# A minibinder against TDP-fucosamine acetyltransferase

The target was TDP-fucosamine acetyltransferase from Roseobacteraceae.

Target sequence: MKVSTPAEGPGRPLLTFFGVAAKVCFMACPQDNRHSSIAIRSYQGADRIWVEDANVRFYRAFHDFDSTFADAVSAALDLLEGQMSDARSLYLIAESGRQPVGCIFLSAETSTVSRIRLFYLEEAYRGRGTGKRLLSAVVTAAREKGFETVRVSTFDRHPEACRLYESFGFEAVSTARSKAFGKDMRQVDYELLLVGGAL

Starting binder: QKIDDFEMHEIYGNDGRLIGVLFVDFENGEYDPVYFDKEDEEEFKEIYRRLEKILSSEGWEEELREFIEELRKRRRR

Predicted structure:
């Protein structure tokens, strides 16, 4: 299996949303911040280090991907940062108290097709709807920006991601074996049609 | 639209374009405005300022719903 990021062509997206490996159930003192625990803002260049580290930590911890995965994440971010001034791009960071805890990247693939990449959320922040809010925001933006389709790919070993996409009306349109990063995985390609008022 | 404990509301700018979304948890008095494009950041700051003022008032829930409806009515076809 080749470890490369095709510019365009077959749906071989390098990185997609995936679940967080372990839940940390922390019994915090009742005085916790009551104003807001999660804010969503635009991605900034300084966030890149966090995005790279978070994605690499997750994939190595739960899928034992080899070291070429870090290069693939870096390459994906190079591509995305090259597009960040495009009016059709929307790159979001979820943060708790100024600490990034999640991200999602929407970019154009064609004039009518958009793609979600690097959708990640720390497990400690699941169960609060943060992932759904991130996804809702970019799907809404994709419609406003004039896209007809949103694409996202993930691995079938990420059932939480698969269920989330399906709950938004994404449909699996293909599956393919992948021996990427030293592992035998099955990639699932999802599409959401925005035409016709779904969502 | 409801996303778990949050309602999601569309925010339309003065020119009628959809410029972002507002997530609101009325039970806890929490909100999270999200703007879509940097070019709309200044207009969104004004929306944020009005949200802060509303939430400091005694009738904040009713005022917030009225403000959300005001933003929706800016929608352009």

All structures and binding outcomes described here were predicted by computation, and none was measured.

## The loop beside target K145 and the first strand

The first round changed the binder from D to N at position 37 and from G to N at position 59, both in loops. The predicted effect was positive, and the pair was carried forward. D37 had formed a salt bridge with target K145, whereas the uncharged amide of N37 made a hydrogen bond to that lysine. Position 59 had no stable contact with the target before or after.

The binder also settled into a new pose, with its F23 against target A137, its W60 against target M27, and the backbone of its F36 hydrogen-bonded to target K145. This broader fit may have outweighed the lost charge pair, although neither mutation was tested alone.

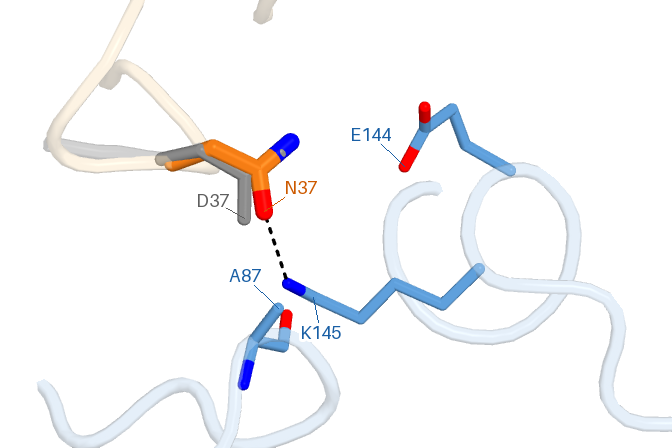
D to N at position 37 near target A87, E144 and K145, with the old binder laid onto the new pose, the old side chain gray, the new one orange and target residues blue. Here and below, any dashes link polar atoms that lie close in one sampled model; the text counts only contacts that most of the models share.

Round 2 changed K to I at position 2, in the first strand, with a negative predicted effect. Neither side chain held a contact with the target, but the binder moved and its F36 came away from target L90. The contacts did not explain that movement. K2 was retained.

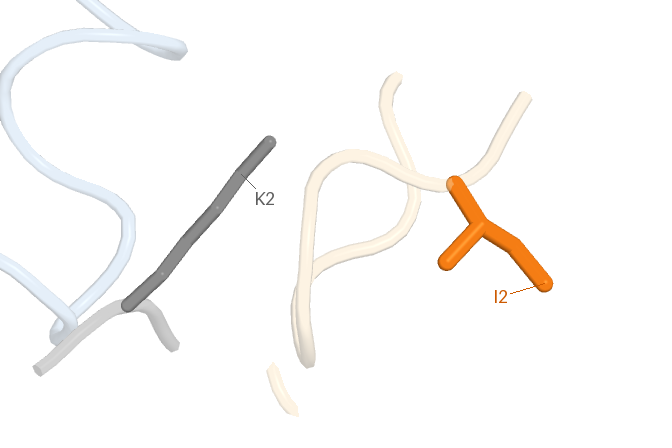
K to I at position 2, with the old binder laid onto the new pose and no target residue near enough to draw.

## The fourth strand and the loop beside target E144

In round 3, the mutation was P to W at position 33, in the fourth strand. Its predicted effect was negative, so the proline stayed. P33 had only grazed target I40, yet with tryptophan the binder could not be placed reliably on the target. Proline restricts the backbone and takes up far less room than an indole, so the mutation may have altered the strand's shape or crowded its neighbors.

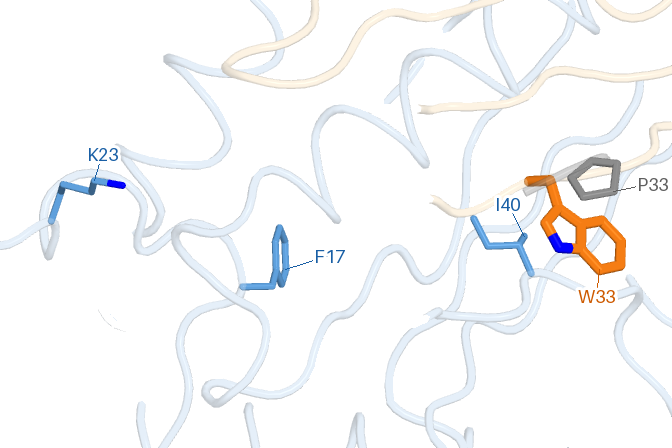
P to W at position 33, shown with target F17, K23 and I40.

Round 4 combined L to V at position 18, in a loop, with E to K at position 30, in the fourth strand. Relative to the best design so far, the predicted effect was negative. V18 still lay against target E144, as L18 had, and added a hydrogen bond to it from the backbone. E30 had rested on target S37, while K30 merely brushed target S36. In the altered pose, binder W60 also left target M27. The shorter aliphatic side chain, the charge reversal or both could have been responsible, and neither mutation was kept.

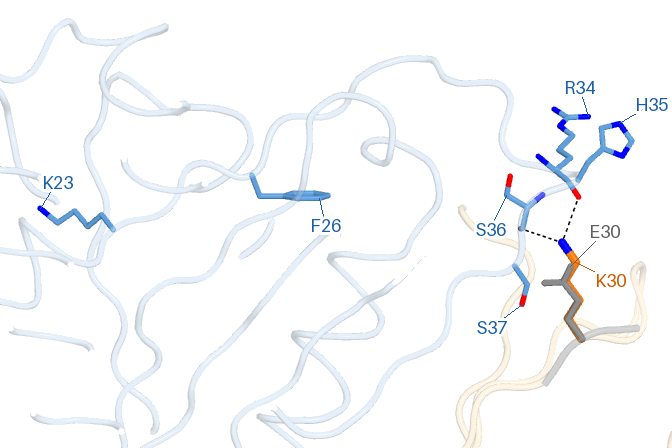
E to K at position 30, with target residues including R34, H35, S36 and S37.

## Along the target helix from R133 to T140

Round 5 changed F to W at position 6, in the second strand. The predicted effect was positive, and W6 became part of the best design so far. Both rings lay against target R133. An arginine offers an aromatic partner a flat, charged head and an aliphatic stem, and the larger indole may have covered these more fully. However, the pose changed too, separating binder F36 from target L90 and binder W60 from target M27, so the contacts gave no clear account of the gain.

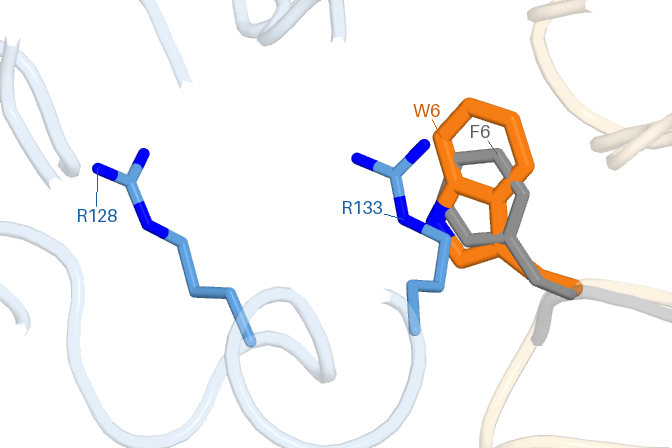
F to W at position 6, beside target R128 and R133.

For round 6, F to Q at position 23 in the third strand, the predicted effect was strongly negative. F23 had lain across R133, S136 and A137 on one face of the target helix. With glutamine, no dependable binding pose emerged. A flexible polar amide was probably a poor substitute for a ring that could cover the arginine and the small residues a turn away. The mutation was discarded.

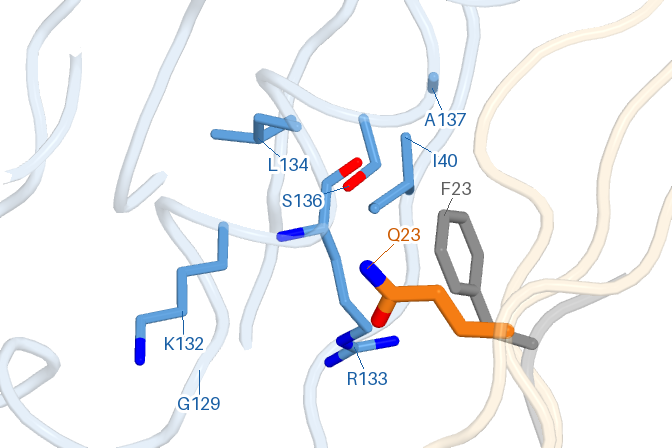
F to Q at position 23, with the variant laid onto the earlier pose among target residues including R133, S136 and A137.

Round 7 changed V to I at position 21, on the same strand, and had a large negative predicted effect. V21 had sat against target T140, farther along the helix, whereas the placement of the isoleucine variant was uncertain. Both residues are hydrophobic and branched at the beta carbon, and they differ by a single methylene group. The result therefore suggested a tight space with little room beyond valine, which was retained.

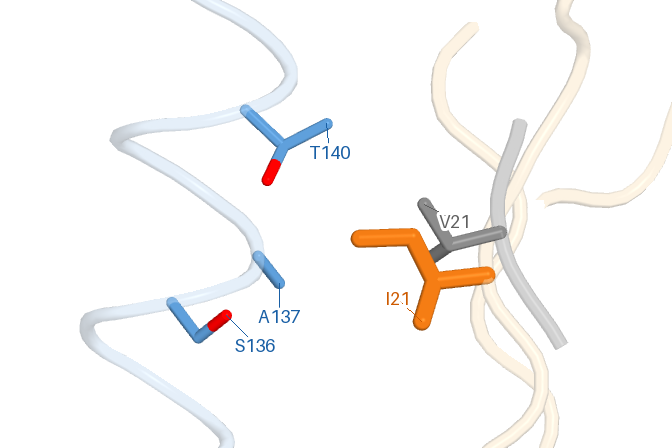
V to I at position 21, shown with target S136, A137 and T140.

## The binder's sheet against the target's strand and helix

Round 8 changed Y to M at position 35, in the fourth strand. Here the predicted effect was positive, and M35 was carried forward. Tyrosine and methionine each made only glancing contact with target S42 and L90, and the neighboring binder residue F36 lost a contact with target E144. No new interaction accounted for the improvement. A slender, flexible side chain may simply have fitted this margin of the interface more easily.

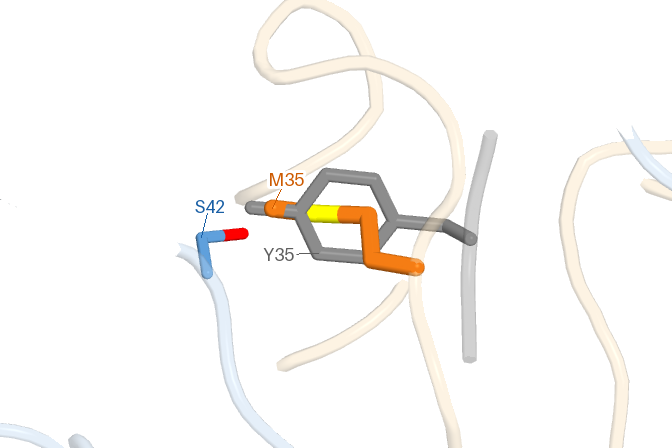
Y to M at position 35, next to target S42.

In round 9, F to M at position 23 produced a strongly negative predicted effect and was set aside. Where the phenyl ring had covered target R133, S136 and A137, methionine left the binder without a well-defined pose. Since methionine is nonpolar, hydrophobicity alone appeared insufficient here. Together with the glutamine result, this pointed to a need for the ring's breadth and rigidity.

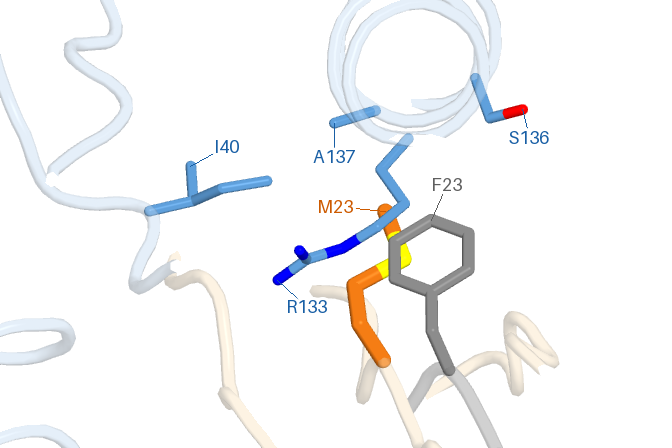
F to M at position 23, shown with target I40, R133, S136 and A137.

Round 10 changed D to E at position 32, in the fourth strand, and the predicted effect was neutral. Binder D32 had rested against target A39 and I40, hydrogen-bonded to the backbone of I40 and formed a salt bridge with target R133. The longer E32 kept the salt bridge and lay against target I38, I40 and R133, but lacked the hydrogen bond. As the binder adjusted, its V34 reached target A137 and its M8 left target S136. Gains and losses seemed to balance, and the best design so far kept D32.

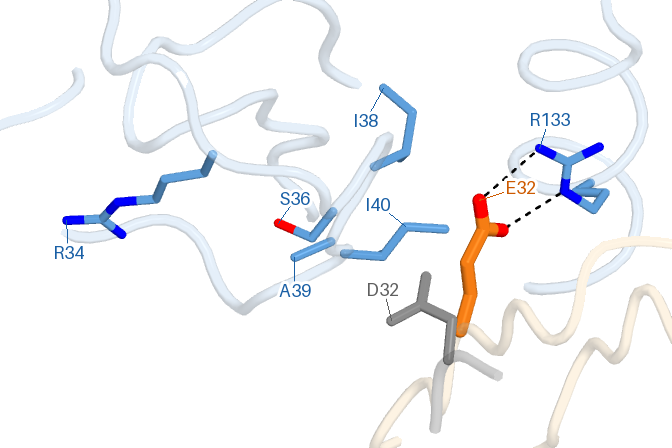
D to E at position 32, with target residues including I38, A39, I40 and R133.

Round 11 changed F to D at position 23. The predicted effect was negative by a wide margin, and F23 remained. D23 stayed against target R133 and even formed a salt bridge with it, but no longer covered target S136 or A137. The binder shifted, its V21 and F36 both losing target T140 and its D32 no longer nestling against target I40. A new charge pair apparently could not make up for the ring and the fit around it.

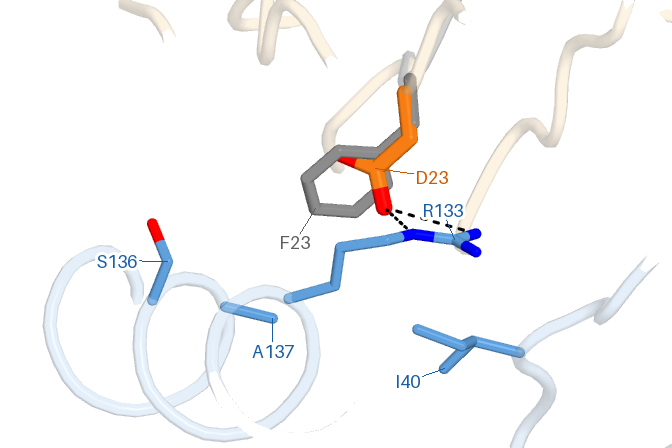
F to D at position 23, shown with target I40, R133, S136 and A137.

## Around target S36 and R133

The mutation in round 12 was E to Q at position 30, and its predicted effect was negligible. In the best design so far, E30 lay against target S36. In a shifted pose, Q30 lay against target R34 and hydrogen-bonded to target S37. The negative charge thus seemed dispensable beside this target loop, at least when a polar residue of similar size replaced it. E30 was left in place.

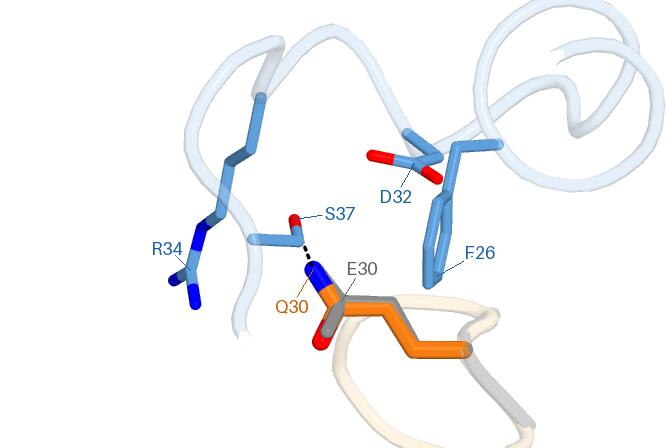
E to Q at position 30, with the old binder laid onto the new pose near target F26, D32, R34 and S37.

Round 13 changed W to F at position 6, restoring the starting residue, with an essentially neutral predicted effect. The pose moved, but either ring rested on target R133. The advantage of tryptophan in round 5 was therefore not evident in a binder that now carried M35, and it may have depended on the rest of the sequence or on the pose. W6 was kept.

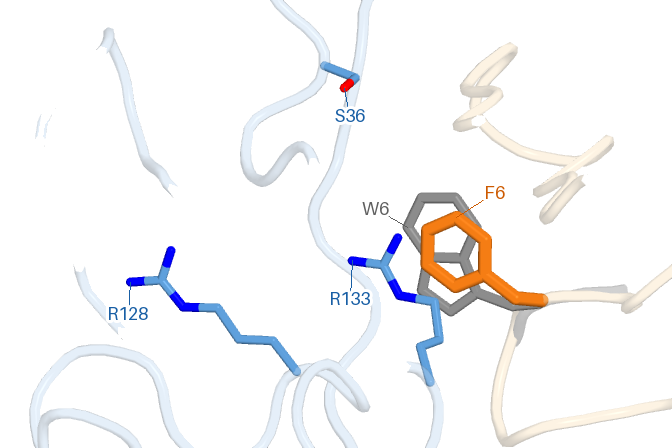
W to F at position 6, shown with target S36, R128 and R133.

Round 14 changed D to F at position 32. A large negative predicted effect followed, and the mutation was dropped. The variant had no trustworthy pose on the target. Phenylalanine could supply neither the aspartate's hydrogen bond to the backbone of target I40 nor its salt bridge with target R133, and the ring may also have been too bulky. The earlier tolerance of glutamate was consistent with a site that preferred a carboxylate.

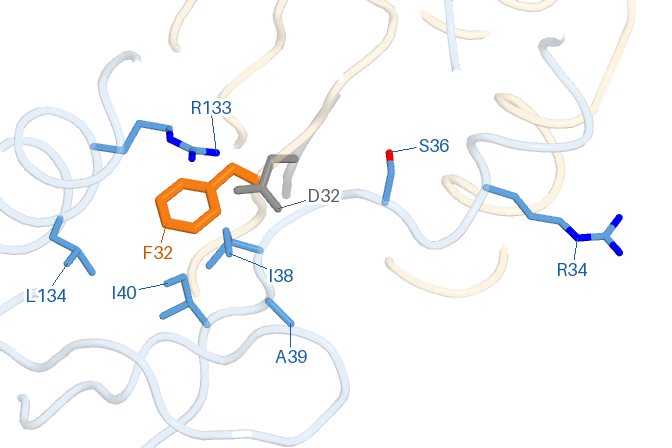
D to F at position 32, among target residues including I38, A39, I40 and R133.

## The margin at target S42

In round 15, M to L at position 35 had a negative predicted effect, leaving the best design so far unchanged. M35 had lightly touched target S42 and L90, while L35 grazed only L90 and the binder shifted. Such faint contacts explained little. One possibility was that unbranched methionine adapted to this space better than either branched leucine or the rigid ring of tyrosine.

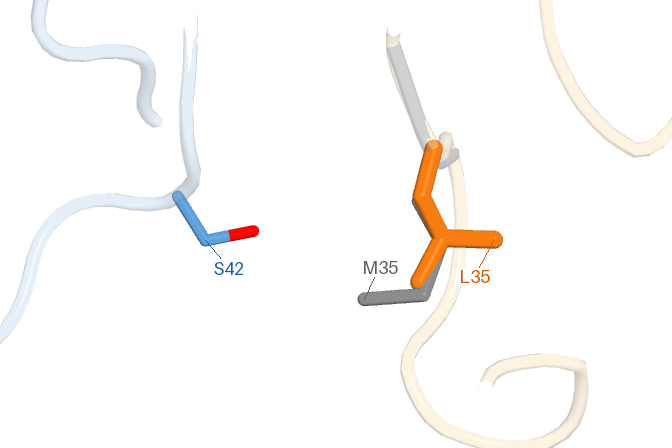
M to L at position 35, next to target S42.

Round 16 paired M to Y at position 35 with K to W at position 45, in the binder's first helix. Their joint predicted effect was strongly negative, and neither was adopted. The pose changed and Y35 hydrogen-bonded to target S42, which methionine had only brushed. Position 45 made no lasting target contact with either side chain. Round 8 had already favored methionine over tyrosine, so the reversal plausibly contributed. Replacing a charged helix residue with a large aromatic one may have added to the cost, but that mutation was never tried separately.

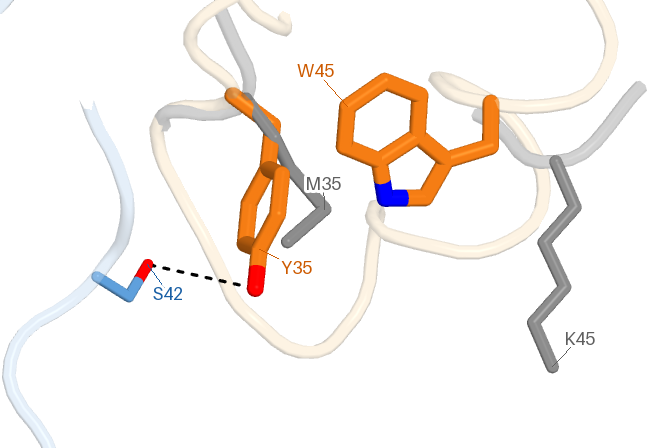
M to Y at position 35 and K to W at position 45, with the old binder laid onto the new pose and target S42 drawn.

## The charged residues K132 and R133 of the target

Round 17 changed D to T at position 4, in the loop after the first strand. The predicted effect was sharply negative. D4 had formed a salt bridge with target K132, whereas the neutral T4 found no steady partner. The binder moved, and its I3 also lost contact with K132. The charge pair may have held this end of the binder against the helix, allowing the adjacent isoleucine to lie along the lysine. D4 stayed.

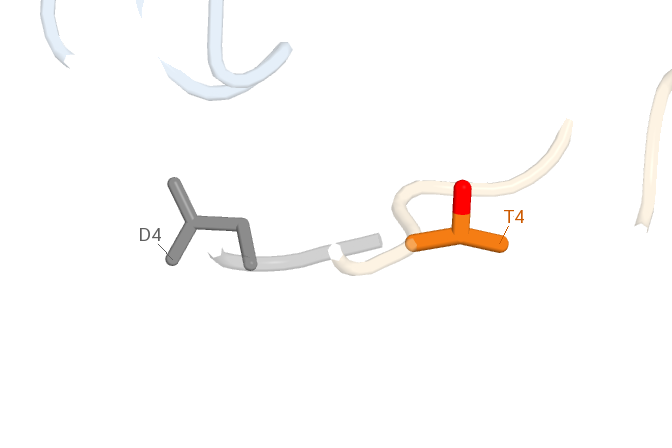
D to T at position 4, with the old binder laid onto the new pose and no target residue close enough to appear.

Round 18 combined D to V at position 32 with L to M at position 55, in the first helix. The pair had a negative predicted effect and was not kept. In a shifted pose, V32 still rested against target A39 and I40, but it lacked the hydrogen bond to the I40 backbone and the salt bridge with target R133. Neither residue at position 55 engaged the target consistently. Loss of the carboxylate was a reasonable explanation, given the other variants at position 32, although a contribution from M55 could not be excluded.

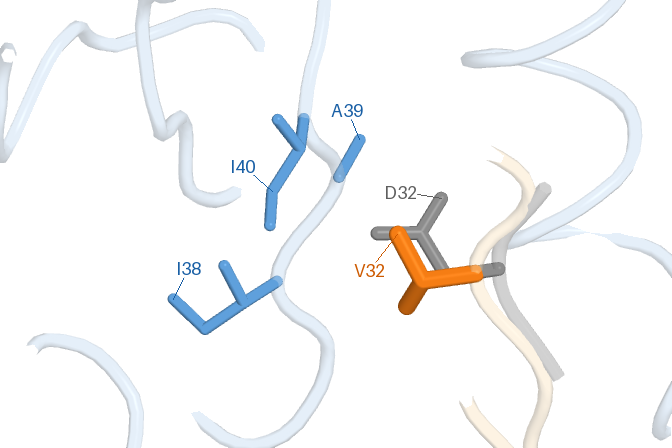
D to V at position 32, with the old binder laid onto the new pose beside target I38, A39 and I40.

## The interface as a whole

The best design overall came from round 8. It carried F to W at position 6, Y to M at position 35, D to N at position 37 and G to N at position 59. Relative to the starting binder, the combined predicted effect was strongly positive, and the interface was modelled with confidence.

Final binder: QKIDDWEMHEIYGNDGRLIGVLFVDFENGEYDPVMFNKEDEEEFKEIYRRLEKILSSENWEEELREFIEELRKRRRR

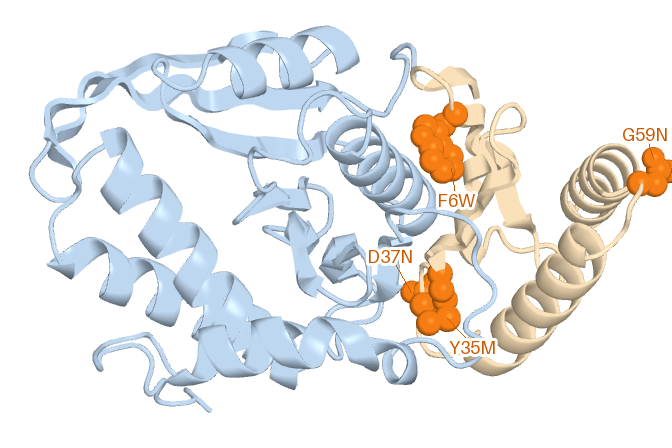
The final complex, with the target pale blue, the binder pale orange and the side chains that differ from the start as orange spheres.

Along the target helix, the predictions favored closely fitted nonpolar side chains. These were phenylalanine at binder position 23, over target R133, S136 and A137, and a compact valine at position 21, against target T140. An aromatic ring at position 6 also covered R133, with tryptophan at least as good as phenylalanine. Binder V34, against target I40 and L92, and binder F36, against target L90, T140 and A141, extended this surface, although neither was varied.

The predictions also favored acidic residues at binder position 4, facing target K132, and at position 32, where either aspartate or glutamate paired with target R133 and lay against target I40. At the margins, they preferred methionine at position 35 and accepted glutamate or glutamine at position 30. Asparagine at position 37, facing target K145, was favored in combination with N59.

The changes to avoid, by the same predictions, were removing the ring at position 23, enlarging V21, giving up the carboxylate at position 4 or 32, and replacing P33 with tryptophan or K2 with isoleucine. An added salt bridge or hydrogen bond did not ensure better predicted binding, and the favored designs kept the close fit along the target helix together with the salt bridges to its K132 and R133.